# Reading an antibody interface with a PqqD family protein

The target is a PqqD family protein from Adlercreutzia: MKTRSLAPGAYLARSGQGVSLYDADGKCFAMNKMGGSILALALTGLSAEGIADALRHYFNGTPTQSRDEVAAWLDEMEASGFLNS

The starting binder is an antibody Fv: VH: QVQLVESGGGVVRPGRSLRLSCAASGFTFSNSHINWVRQAPGKGLEWVAYISSDGDDKYYRDSVKGRFTISRDDSKNTLYLQMNSLRTEDTAVYYCARWLDLGGIKNNDGDVSAVWGLGTTVTVSS VL: DIVMTQSPLSLSVTPGEPASISCRSSQSSVSSNRWRVADWYLQKPGHSPQLLIYLTYFEASGVPDRFSGSGSGTEYTLKISRVEAEDVGVYYCMQLTEYSSTFGQGTKLEIK

Predicted complex (target, then binder):
Amino acid sequence: MKTRSLAPGAYLARSGQGVSLYDADGKCFAMNKMGGSILALALTGLSAEGIADALRHYFNGTPTQSRDEVAAWLDEMEASGFLNS
Amino acid sequence: QVQLVESGGGVVRPGRSLRLSCAASGFTFSNSHINWVRQAPGKGLEWVAYISSDGDDKYYRDSVKGRFTISRDDSKNTLYLQMNSLRTEDTAVYYCARWLDLGGIKNNDGDVSAVWGLGTTVTVSS
Amino acid sequence: DIVMTQSPLSLSVTPGEPASISCRSSQSSVSSNRWRVADWYLQKPGHSPQLLIYLTYFEASGVPDRFSGSGSGTEYTLKISRVEAEDVGVYYCMQLTEYSSTFGQGTKLEIK
Repeated sequence: MKTRSLAPGAYLARSGQGVSLYDADGKCFAMNKMGGSILALALTGLSAEGIADALRHYFNGTPTQSRDEVAAWLDEMEASGFLNS
Repeated sequence: QVQLVESGGGVVRPGRSLRLSCAASGFTFSNSHINWVRQAPGKGLEWVAYISSDGDDKYYRDSVKGRFTISRDDSKNTLYLQMNSLRTEDTAVYYCARWLDLGGIKNNDGDVSAVWGLGTTVTVSS
Repeated sequence: DIVMTQSPLSLSVTPGEPASISCRSSQSSVSSNRWRVADWYLQKPGHSPQLLIYLTYFEASGVPDRFSGSGSGTEYTLKISRVEAEDVGVYYCMQLTEYSSTFGQGTKLEIK
């Protein structure tokens, strides 16, 4: 089980029609609503499988993301320096 | 345009049955998870039941388990709630609701909304 | 089952002033079927509920910027930075799990 938290000083903000994640230096990672939803669920301590299950229950009319797709998204954010595990 | 319309409410005596219907339009019903929510007069919202888009998962609040059955007919774009052994505490306005929907917009990054009907009134009294 | 407890149960607010509503979930642990996020709904008088905030943080479509949501642990907060007359109604928090959904008891907001 892999849990994740925001890197020190990072924060979420609404940015126009999307969601942005800022680090302490002001570096910005912009994401769509699906990316923001994955992040919000991850920050509660859910695993990639738990996030995928939650997305299937919360959203209609869109393809649900698989466990592996969620994990890859979170790994990208970690590699970019916005998340710690 | 996106719409849920409830029907089938009425006045019945305790122990009787009613079947509520919820007609959907303006969205792909077969892709949607749908809920029943009720609101007793002057009271708050109370979730009643859920059915998944494929119909395989059905969940109920404890107080209605064994008495109520949620079902769907995707060929008619219609959700049902069969309510048996009705009690006075089941008196409420019953809503059908589709929670969180990214659909109804032309791409996956569209507007997030929820869809609620206007409700149908069930009164259980002696 | 989860219990969602709202505070306060009623508010009377002068137009232009802020308001804050809290909601606490009895759910204490996270698992694949238990998600520590909450949604917020407003039911205006005579209307069906409308979604304000989803997944604790995000405004639904058409929701004014004066509404914001946050959460910490099992506690969730809805804030209105400057209350307007159109904000009158009953506010509900809601928590969704794999097996159920639970609304808080509601907070009635009035203009004084």

Binder residues carry HC or LC for the heavy or light chain, and residues without a prefix belong to the target. Numbering is sequential along each chain and follows no antibody scheme. Every structure and binding effect here is computed; none is measured.

The site centres on two helical stretches, Lys33 to Thr44 and Asp53 to Tyr58, and the loop containing Phe59 and Asn60. CDR-H3 meets this loop and Lys33, while the light chain lies along the helices and reaches Arg14 on a strand. Each variant is compared with its parent, the best design so far.

## HC L102V and LC F58V

Problem: What happens to affinity when HC L102V and LC F58V are introduced?

Solution: Predicted affinity holds about steady, and the parent stays. HC Leu102 rests against Lys33, Met34 and Phe59, whereas valine only grazes Phe59 and Thr62. LC Val58 keeps Gly36 but trades Val19 and Ala40 for Lys33. A backbone hydrogen bond to Lys33 also passes from HC Gly110 to LC Glu59, so new contacts may offset the losses.

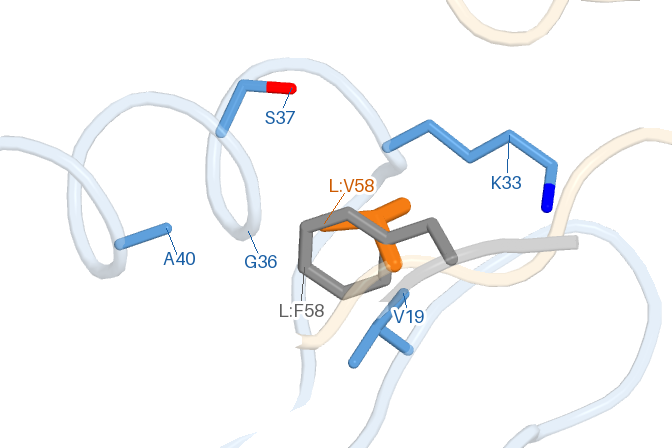
LC F58V beside Val19, Lys33, Gly36 and Ala40, with the old side chain gray, the new one orange and target residues blue. Only one of the repeated predictions is pictured each time, with dashes for its possible hydrogen bonds; the description keeps to bonds found in a majority of the models.

## LC R36W and LC L55D

Problem: How does the variant with LC R36W and LC L55D compare with the parent?

Solution: It is predicted to fall far short and is set aside. In the parent, LC Arg36 touches Thr44, and LC Leu55 nestles against Ser37, Tyr58 and Phe59. The variant cannot be placed reliably. Burying a carboxylate beside two aromatic rings is plausibly costly, though the bulky tryptophan may contribute.

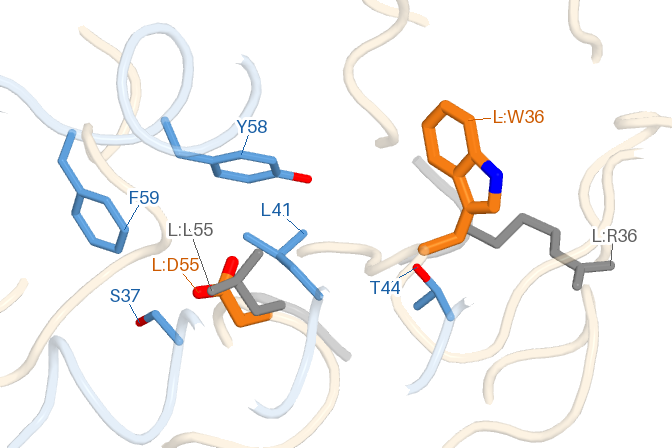
LC L55D and LC R36W laid onto the parent's pose, with Ser37, Leu41, Thr44, Tyr58 and Phe59.

## LC W35E and LC E98N

Problem: Would you expect LC W35E and LC E98N to help the binder engage the target?

Solution: No, they are expected to hinder it severely, and neither is kept. LC Trp35 covers Leu46, Ala54 and His57, while LC Glu98 touches His57 and hydrogen-bonds to it through its own backbone. No dependable pose emerges for the variant. Glutamate probably cannot replace the broad nonpolar face of tryptophan, but the changes are not separated.

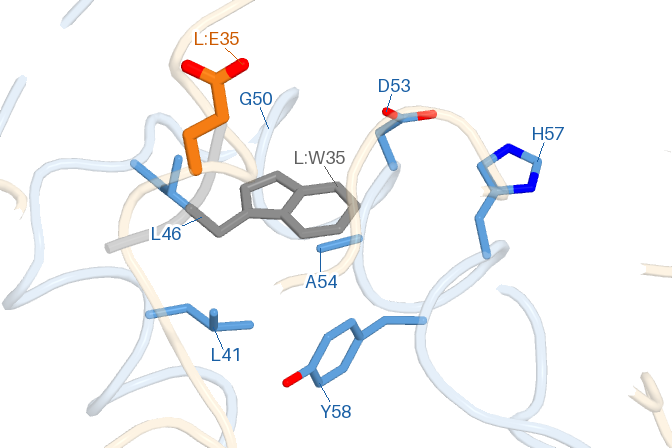
LC W35E with Leu46, Ala54, His57 and their neighbours.

## LC S32L and LC E59Q

Problem: What do LC S32L and LC E59Q do to affinity?

Solution: Computed affinity hardly moves, so the parent remains. The salt bridge from LC Glu59 to Arg14 becomes a glutamine hydrogen bond, suggesting that a neutral polar partner suffices. LC Leu32 loses serine's faint contact with Leu46, and the LC Glu98 backbone bond to His57 disappears.

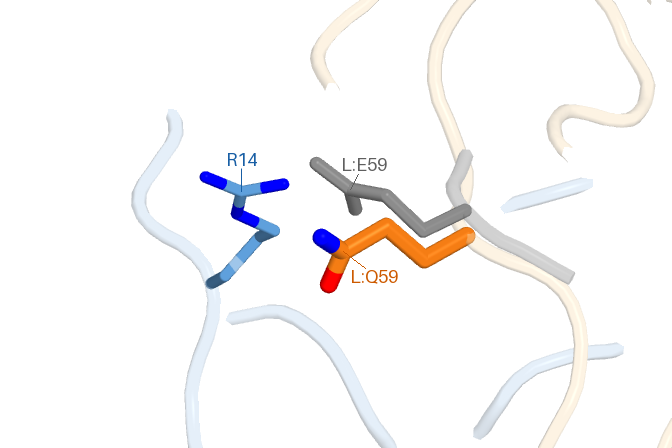
LC E59Q next to Arg14.

## HC D109H and LC F58D

Problem: How does affinity with HC D109H and LC F58D compare with the parent's?

Solution: It is predicted to be much weaker, and both changes are dropped. HC Asp109 has no stable target contact, whereas LC Phe58 lies over Val19, Gly36 and Ala40. The variant's placement is uncertain. Since valine is tolerated at LC 58, a charge on this nonpolar patch is the likelier culprit.

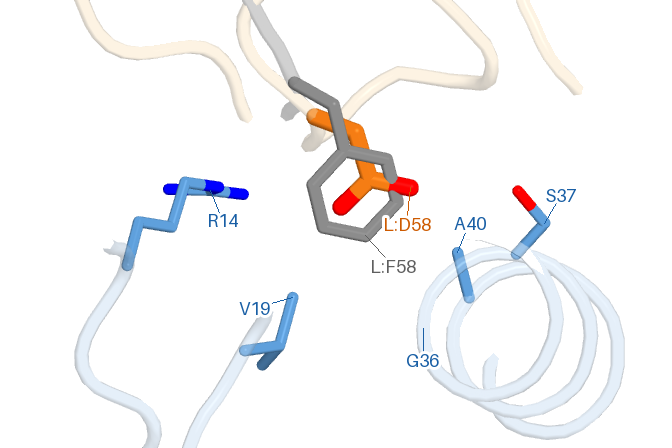
LC F58D with Arg14, Val19, Gly36, Ser37 and Ala40.

## HC L100F and LC E98Y

Problem: Should HC L100F and LC E98Y help engagement?

Solution: No, modelled engagement weakens, and the parent stays. HC Leu100 contacts Tyr58 and Phe59 while its backbone hydrogen-bonds to Asn60; phenylalanine retains only Tyr58. LC Tyr98 still touches His57 but lacks the backbone bond. Either loss could matter, and the rigid ring at HC 100 may displace the backbone from Asn60.

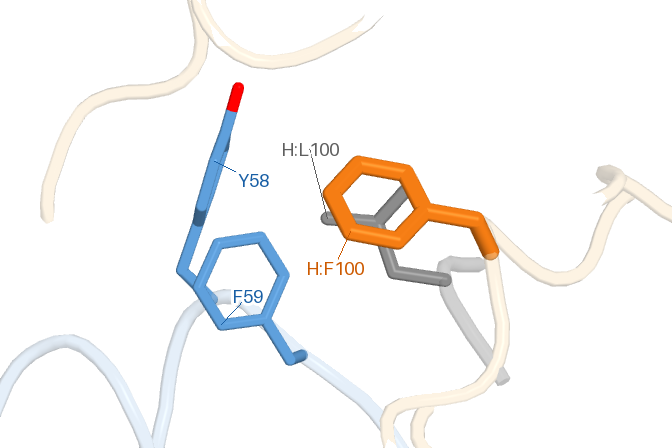
HC L100F beside Tyr58 and Phe59.

## HC L100Y and LC S32Y

Problem: What happens to affinity with HC L100Y and LC S32Y?

Solution: Predicted affinity falls, and neither change is kept. HC Tyr100 also keeps Tyr58 while losing Phe59 and the Asn60 bonds. LC Tyr32 gains a hydrogen bond to Asp53, HC Asp101 meets Asn60 and HC Asp109 meets Lys33, apparently without compensating. The repeated losses suggest that aromatic rings fit HC 100 poorly.

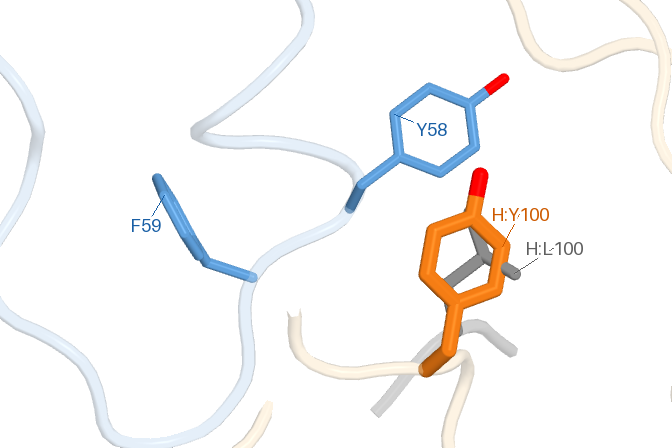
HC L100Y beside Tyr58 and Phe59.

## HC D101E and HC D109Q

Problem: How does the variant with HC D101E and HC D109Q fare against the parent?

Solution: It matches the parent closely in predicted affinity and does not replace it. HC Glu101 skims Asn60 and Gly61, as aspartate does, and also Phe59. HC Gln109 just reaches Asn32, and LC Val30 gains Met1. Both changed residues stay polar and peripheral, which may explain the similar result.

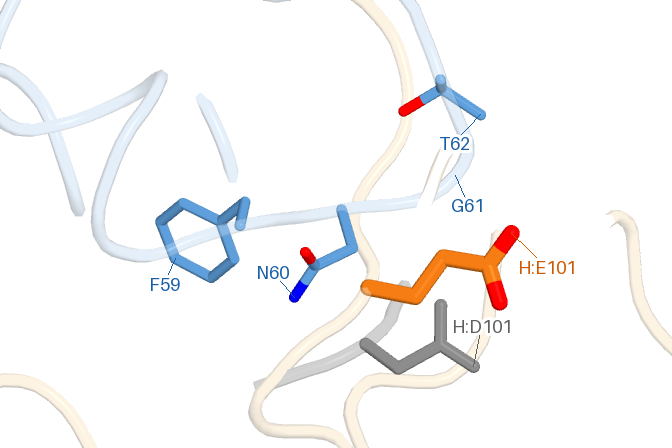
HC D101E near Phe59, Asn60, Gly61 and Thr62.

## HC D101N and LC L96H

Problem: Would you expect HC D101N and LC L96H to aid binding?

Solution: No, modelled binding seems unaffected, and the parent remains. HC Asn101 sits more firmly against Asn60, and LC His96 preserves leucine's contact with Tyr58. Other contacts form with Asn32, Lys33 and Asn60, while the LC Glu98 backbone bond to His57 is lost. Added contacts need not improve a design.

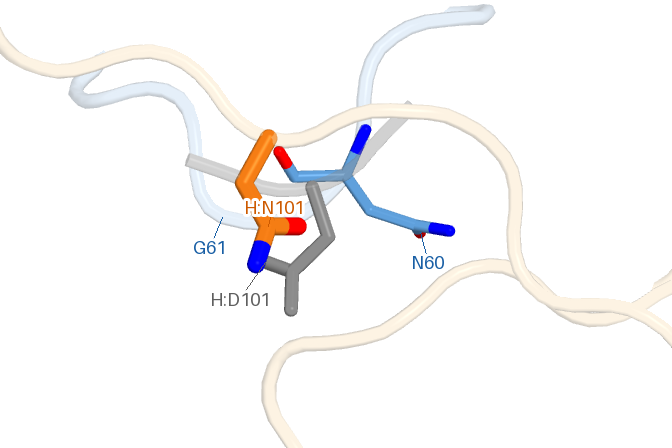
HC D101N near Asn60 and Gly61.

## LC S32Y and LC D39W

Problem: What becomes of affinity when LC S32Y and LC D39W are introduced?

Solution: Computed affinity drops, and the variant is discarded. In the parent, LC Ser32 brushes Leu46 and LC Asp39 sits against Tyr58. Tryptophan may crowd Tyr58, but the variant has no trustworthy pose, and LC S32Y now appears in two poorer designs.

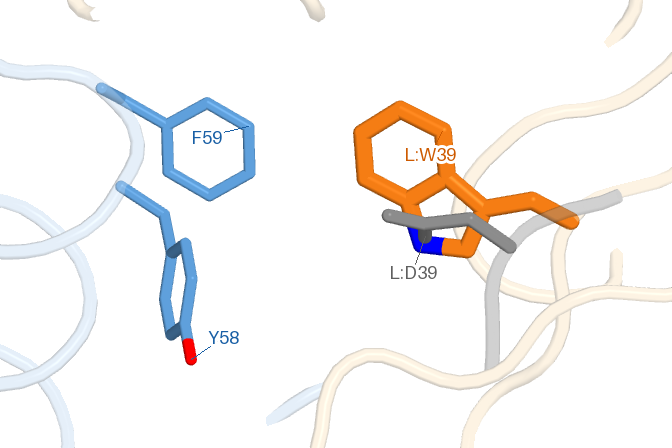
LC D39W with Tyr58 and Phe59.

## HC L100I and HC L102I

Problem: How does the variant with HC L100I and HC L102I compare in affinity?

Solution: It is predicted to be about level with the parent, which stays. HC Ile100 keeps Tyr58, Phe59 and the Asn60 bonds, and HC Ile102 keeps Lys33, Met34 and Phe59. Elsewhere, contacts with Asn32 and Lys33 appear and the LC Glu98 bond to His57 goes. Both positions seem to tolerate different aliphatic branching.

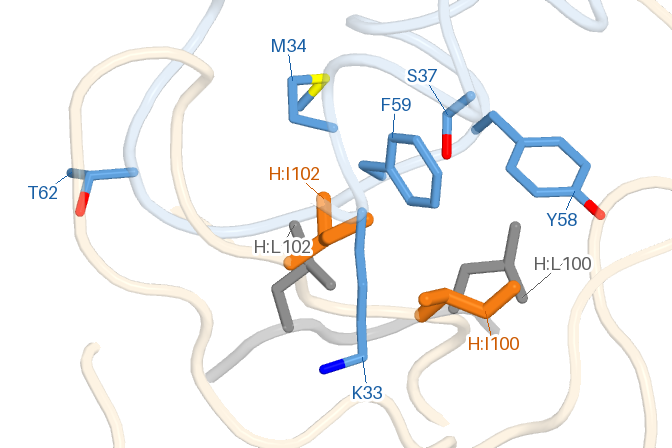
HC L100I and HC L102I with Lys33, Met34, Tyr58 and Phe59.

## HC L100I and HC D109L

Problem: Would HC L100I with HC D109L help the binder engage?

Solution: No, the pair is expected to hinder engagement greatly and is rejected. No reliable pose is found. Because isoleucine can preserve the contacts of HC Leu100, suspicion falls on HC D109L. Yet HC Asp109 has no lasting target contact in the parent, so contacts do not explain the result.

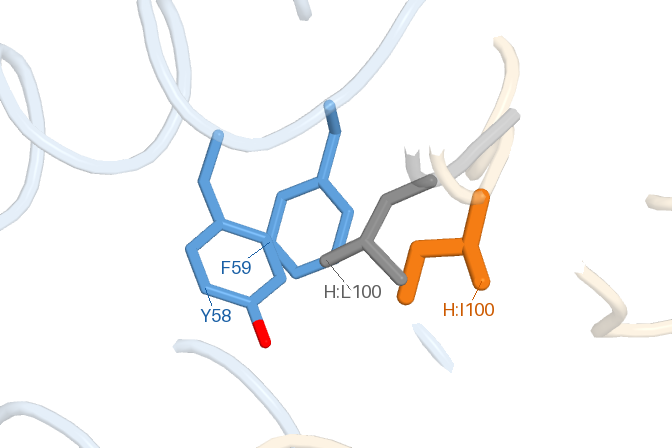
HC L100I beside Tyr58 and Phe59.

## LC N33D and LC E98Y

Problem: What happens to affinity when the binder receives LC N33D and LC E98Y?

Solution: Predicted affinity rises, and this variant becomes the parent. LC 33 makes no stable target contact before or after. LC Tyr98 lies against His57 and keeps the backbone bond that it lacks when paired with HC L100F. LC Val30 gains Met1 and Thr44. The ring may suit histidine, or the aspartate may reposition CDR-L1; neither earns sole credit.

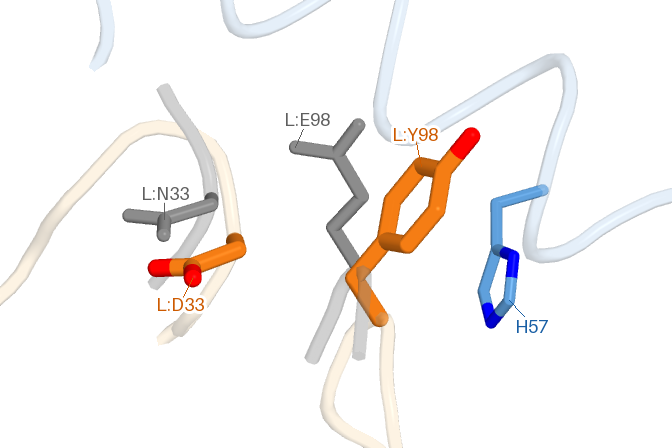
LC E98Y and LC N33D, shown with His57.

## HC W99N and HC L100K

Problem: How does the variant with HC W99N and HC L100K stand against the parent?

Solution: It outperforms the parent in predicted affinity, and both changes carry forward. HC Asn99 retains the backbone bond to Asn60 and adds hydrogen bonds to the backbones of His57 and Tyr58. HC Lys100 keeps Tyr58, Phe59 and the backbone-to-backbone bond with Asn60, though its other Asn60 bond goes.

HC Asp101 now bonds to Asn60 as HC Arg98 leaves it, and HC Asp109 engages Asn32 and Lys33. A small amide plausibly suits exposed backbone at a helix end, while lysine's flexible hydrocarbon stem may stand in for leucine. Their separate contributions are unknown.

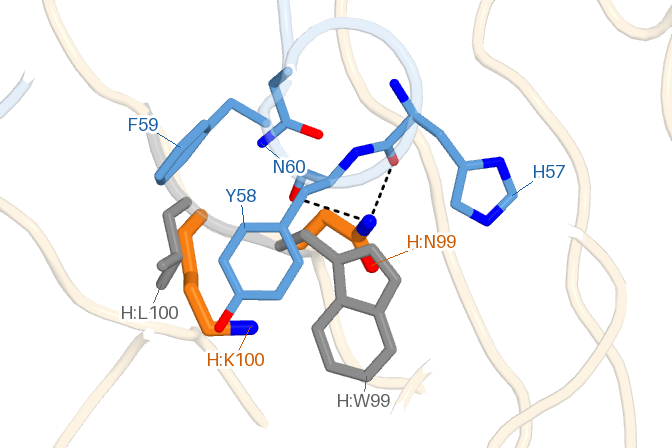
HC W99N and HC L100K with His57, Tyr58, Phe59 and Asn60.

## HC D109H and LC Y57L

Problem: Would you expect HC D109H and LC Y57L to help?

Solution: No, computed engagement is about the same, and the parent stays. HC His109 gives up aspartate's contacts with Asn32 and Lys33. Nearby CDR-H3 contacts with Asn32 and Trp73 also go, while HC Arg98 regains Asn60. LC Tyr57 rests on Ala40, whereas leucine only brushes Ala40 and Leu12. Tolerance of HC D109H here, albeit in a different parent, further implicates LC F58D in their earlier pairing.

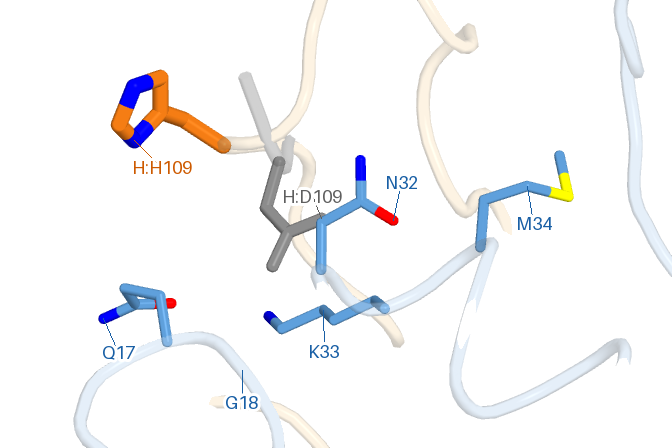
HC D109H near Gln17, Asn32, Lys33 and Met34.

## HC D57E and LC T97S

Problem: What do HC D57E and LC T97S do to affinity?

Solution: Modelled affinity rises, making this variant the parent. The longer HC Glu57 just reaches His57, where aspartate has no stable contact. LC Ser97 grazes His57 as threonine does, and LC Leu55 loses a backbone bond to Tyr58. These small shifts leave the gain unexplained.

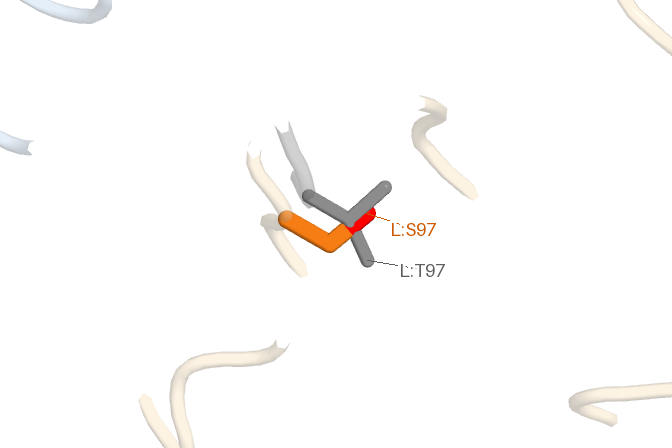
LC T97S, with no target residue close enough to be drawn.

## HC G104A and LC L96G

Problem: How does the variant with HC G104A and LC L96G compare with the parent?

Solution: It falls short in predicted affinity and is not kept. HC Ala104 loses glycine's backbone bond to Asn32 and only skims Met34, Pro63 and Gln65. LC Gly96 has no side chain to hold against Tyr58. The salt bridge from LC Asp65 to Arg14 also goes, although LC Leu55 regains its Tyr58 bond. Lost packing, reduced loop freedom or both could be responsible.

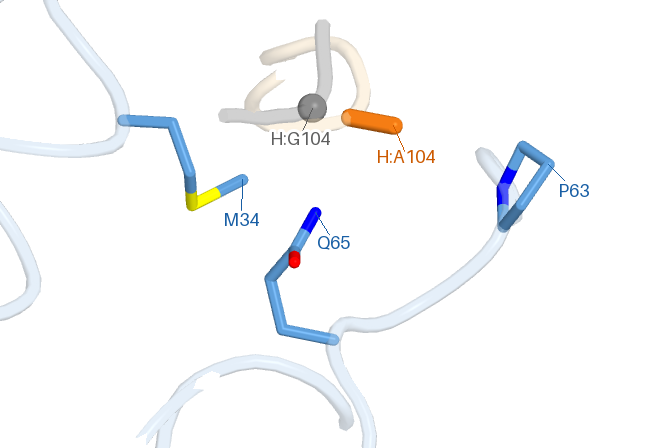
HC G104A near Met34, Pro63 and Gln65.

## The resulting design

The overall best design carries HC D57E, W99N and L100K with LC N33D, T97S and E98Y. Its predicted binding is far better than that of the starting binder, and its interface is modelled with confidence.

Its sequence is: VH: QVQLVESGGGVVRPGRSLRLSCAASGFTFSNSHINWVRQAPGKGLEWVAYISSDGDEKYYRDSVKGRFTISRDDSKNTLYLQMNSLRTEDTAVYYCARNKDLGGIKNNDGDVSAVWGLGTTVTVSS VL: DIVMTQSPLSLSVTPGEPASISCRSSQSSVSSDRWRVADWYLQKPGHSPQLLIYLTYFEASGVPDRFSGSGSGTEYTLKISRVEAEDVGVYYCMQLSYYSSTFGQGTKLEIK

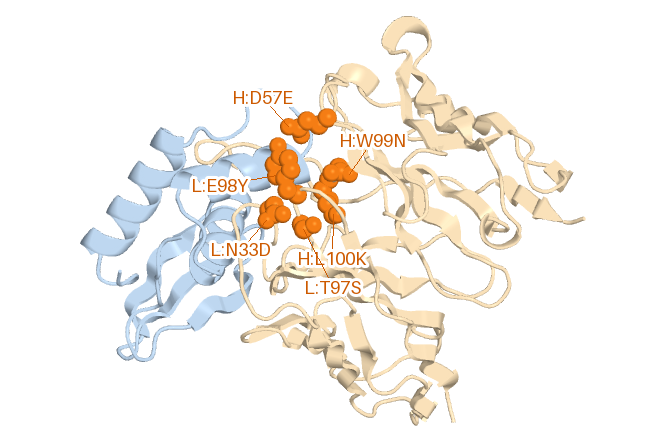
The whole final complex, with the target pale blue, the binder pale orange and side chains that differ from the start as orange spheres.

## What this target wants from a binder

The predictions favor a close fit around His57, Tyr58, Phe59 and Asn60. At HC 99, a small amide can bond to the target backbone. HC 100 suits a nonaromatic side chain with a hydrocarbon stretch, such as leucine, isoleucine or lysine, that leaves its backbone paired with Asn60. In the best design, HC His33, HC Tyr50, HC Tyr59 and LC Tyr98 surround His57, while HC Leu102 and HC Ile105 cover Met34.

Along the helices, the predictions favor nonpolar surfaces at LC 35, LC 55 and LC 58, a compact residue at LC 39, and enough side chain at LC 96 to reach Tyr58. Arg14 accepts either an acid or an amide at LC 59.

Since the changes come in pairs, the cautions are inferences. The predictions argue against acids on the light chain's nonpolar contacts, aromatic rings at HC 100, tryptophan at LC 39, leucine at HC 109, and replacing HC Gly104 while stripping the side chain from LC 96.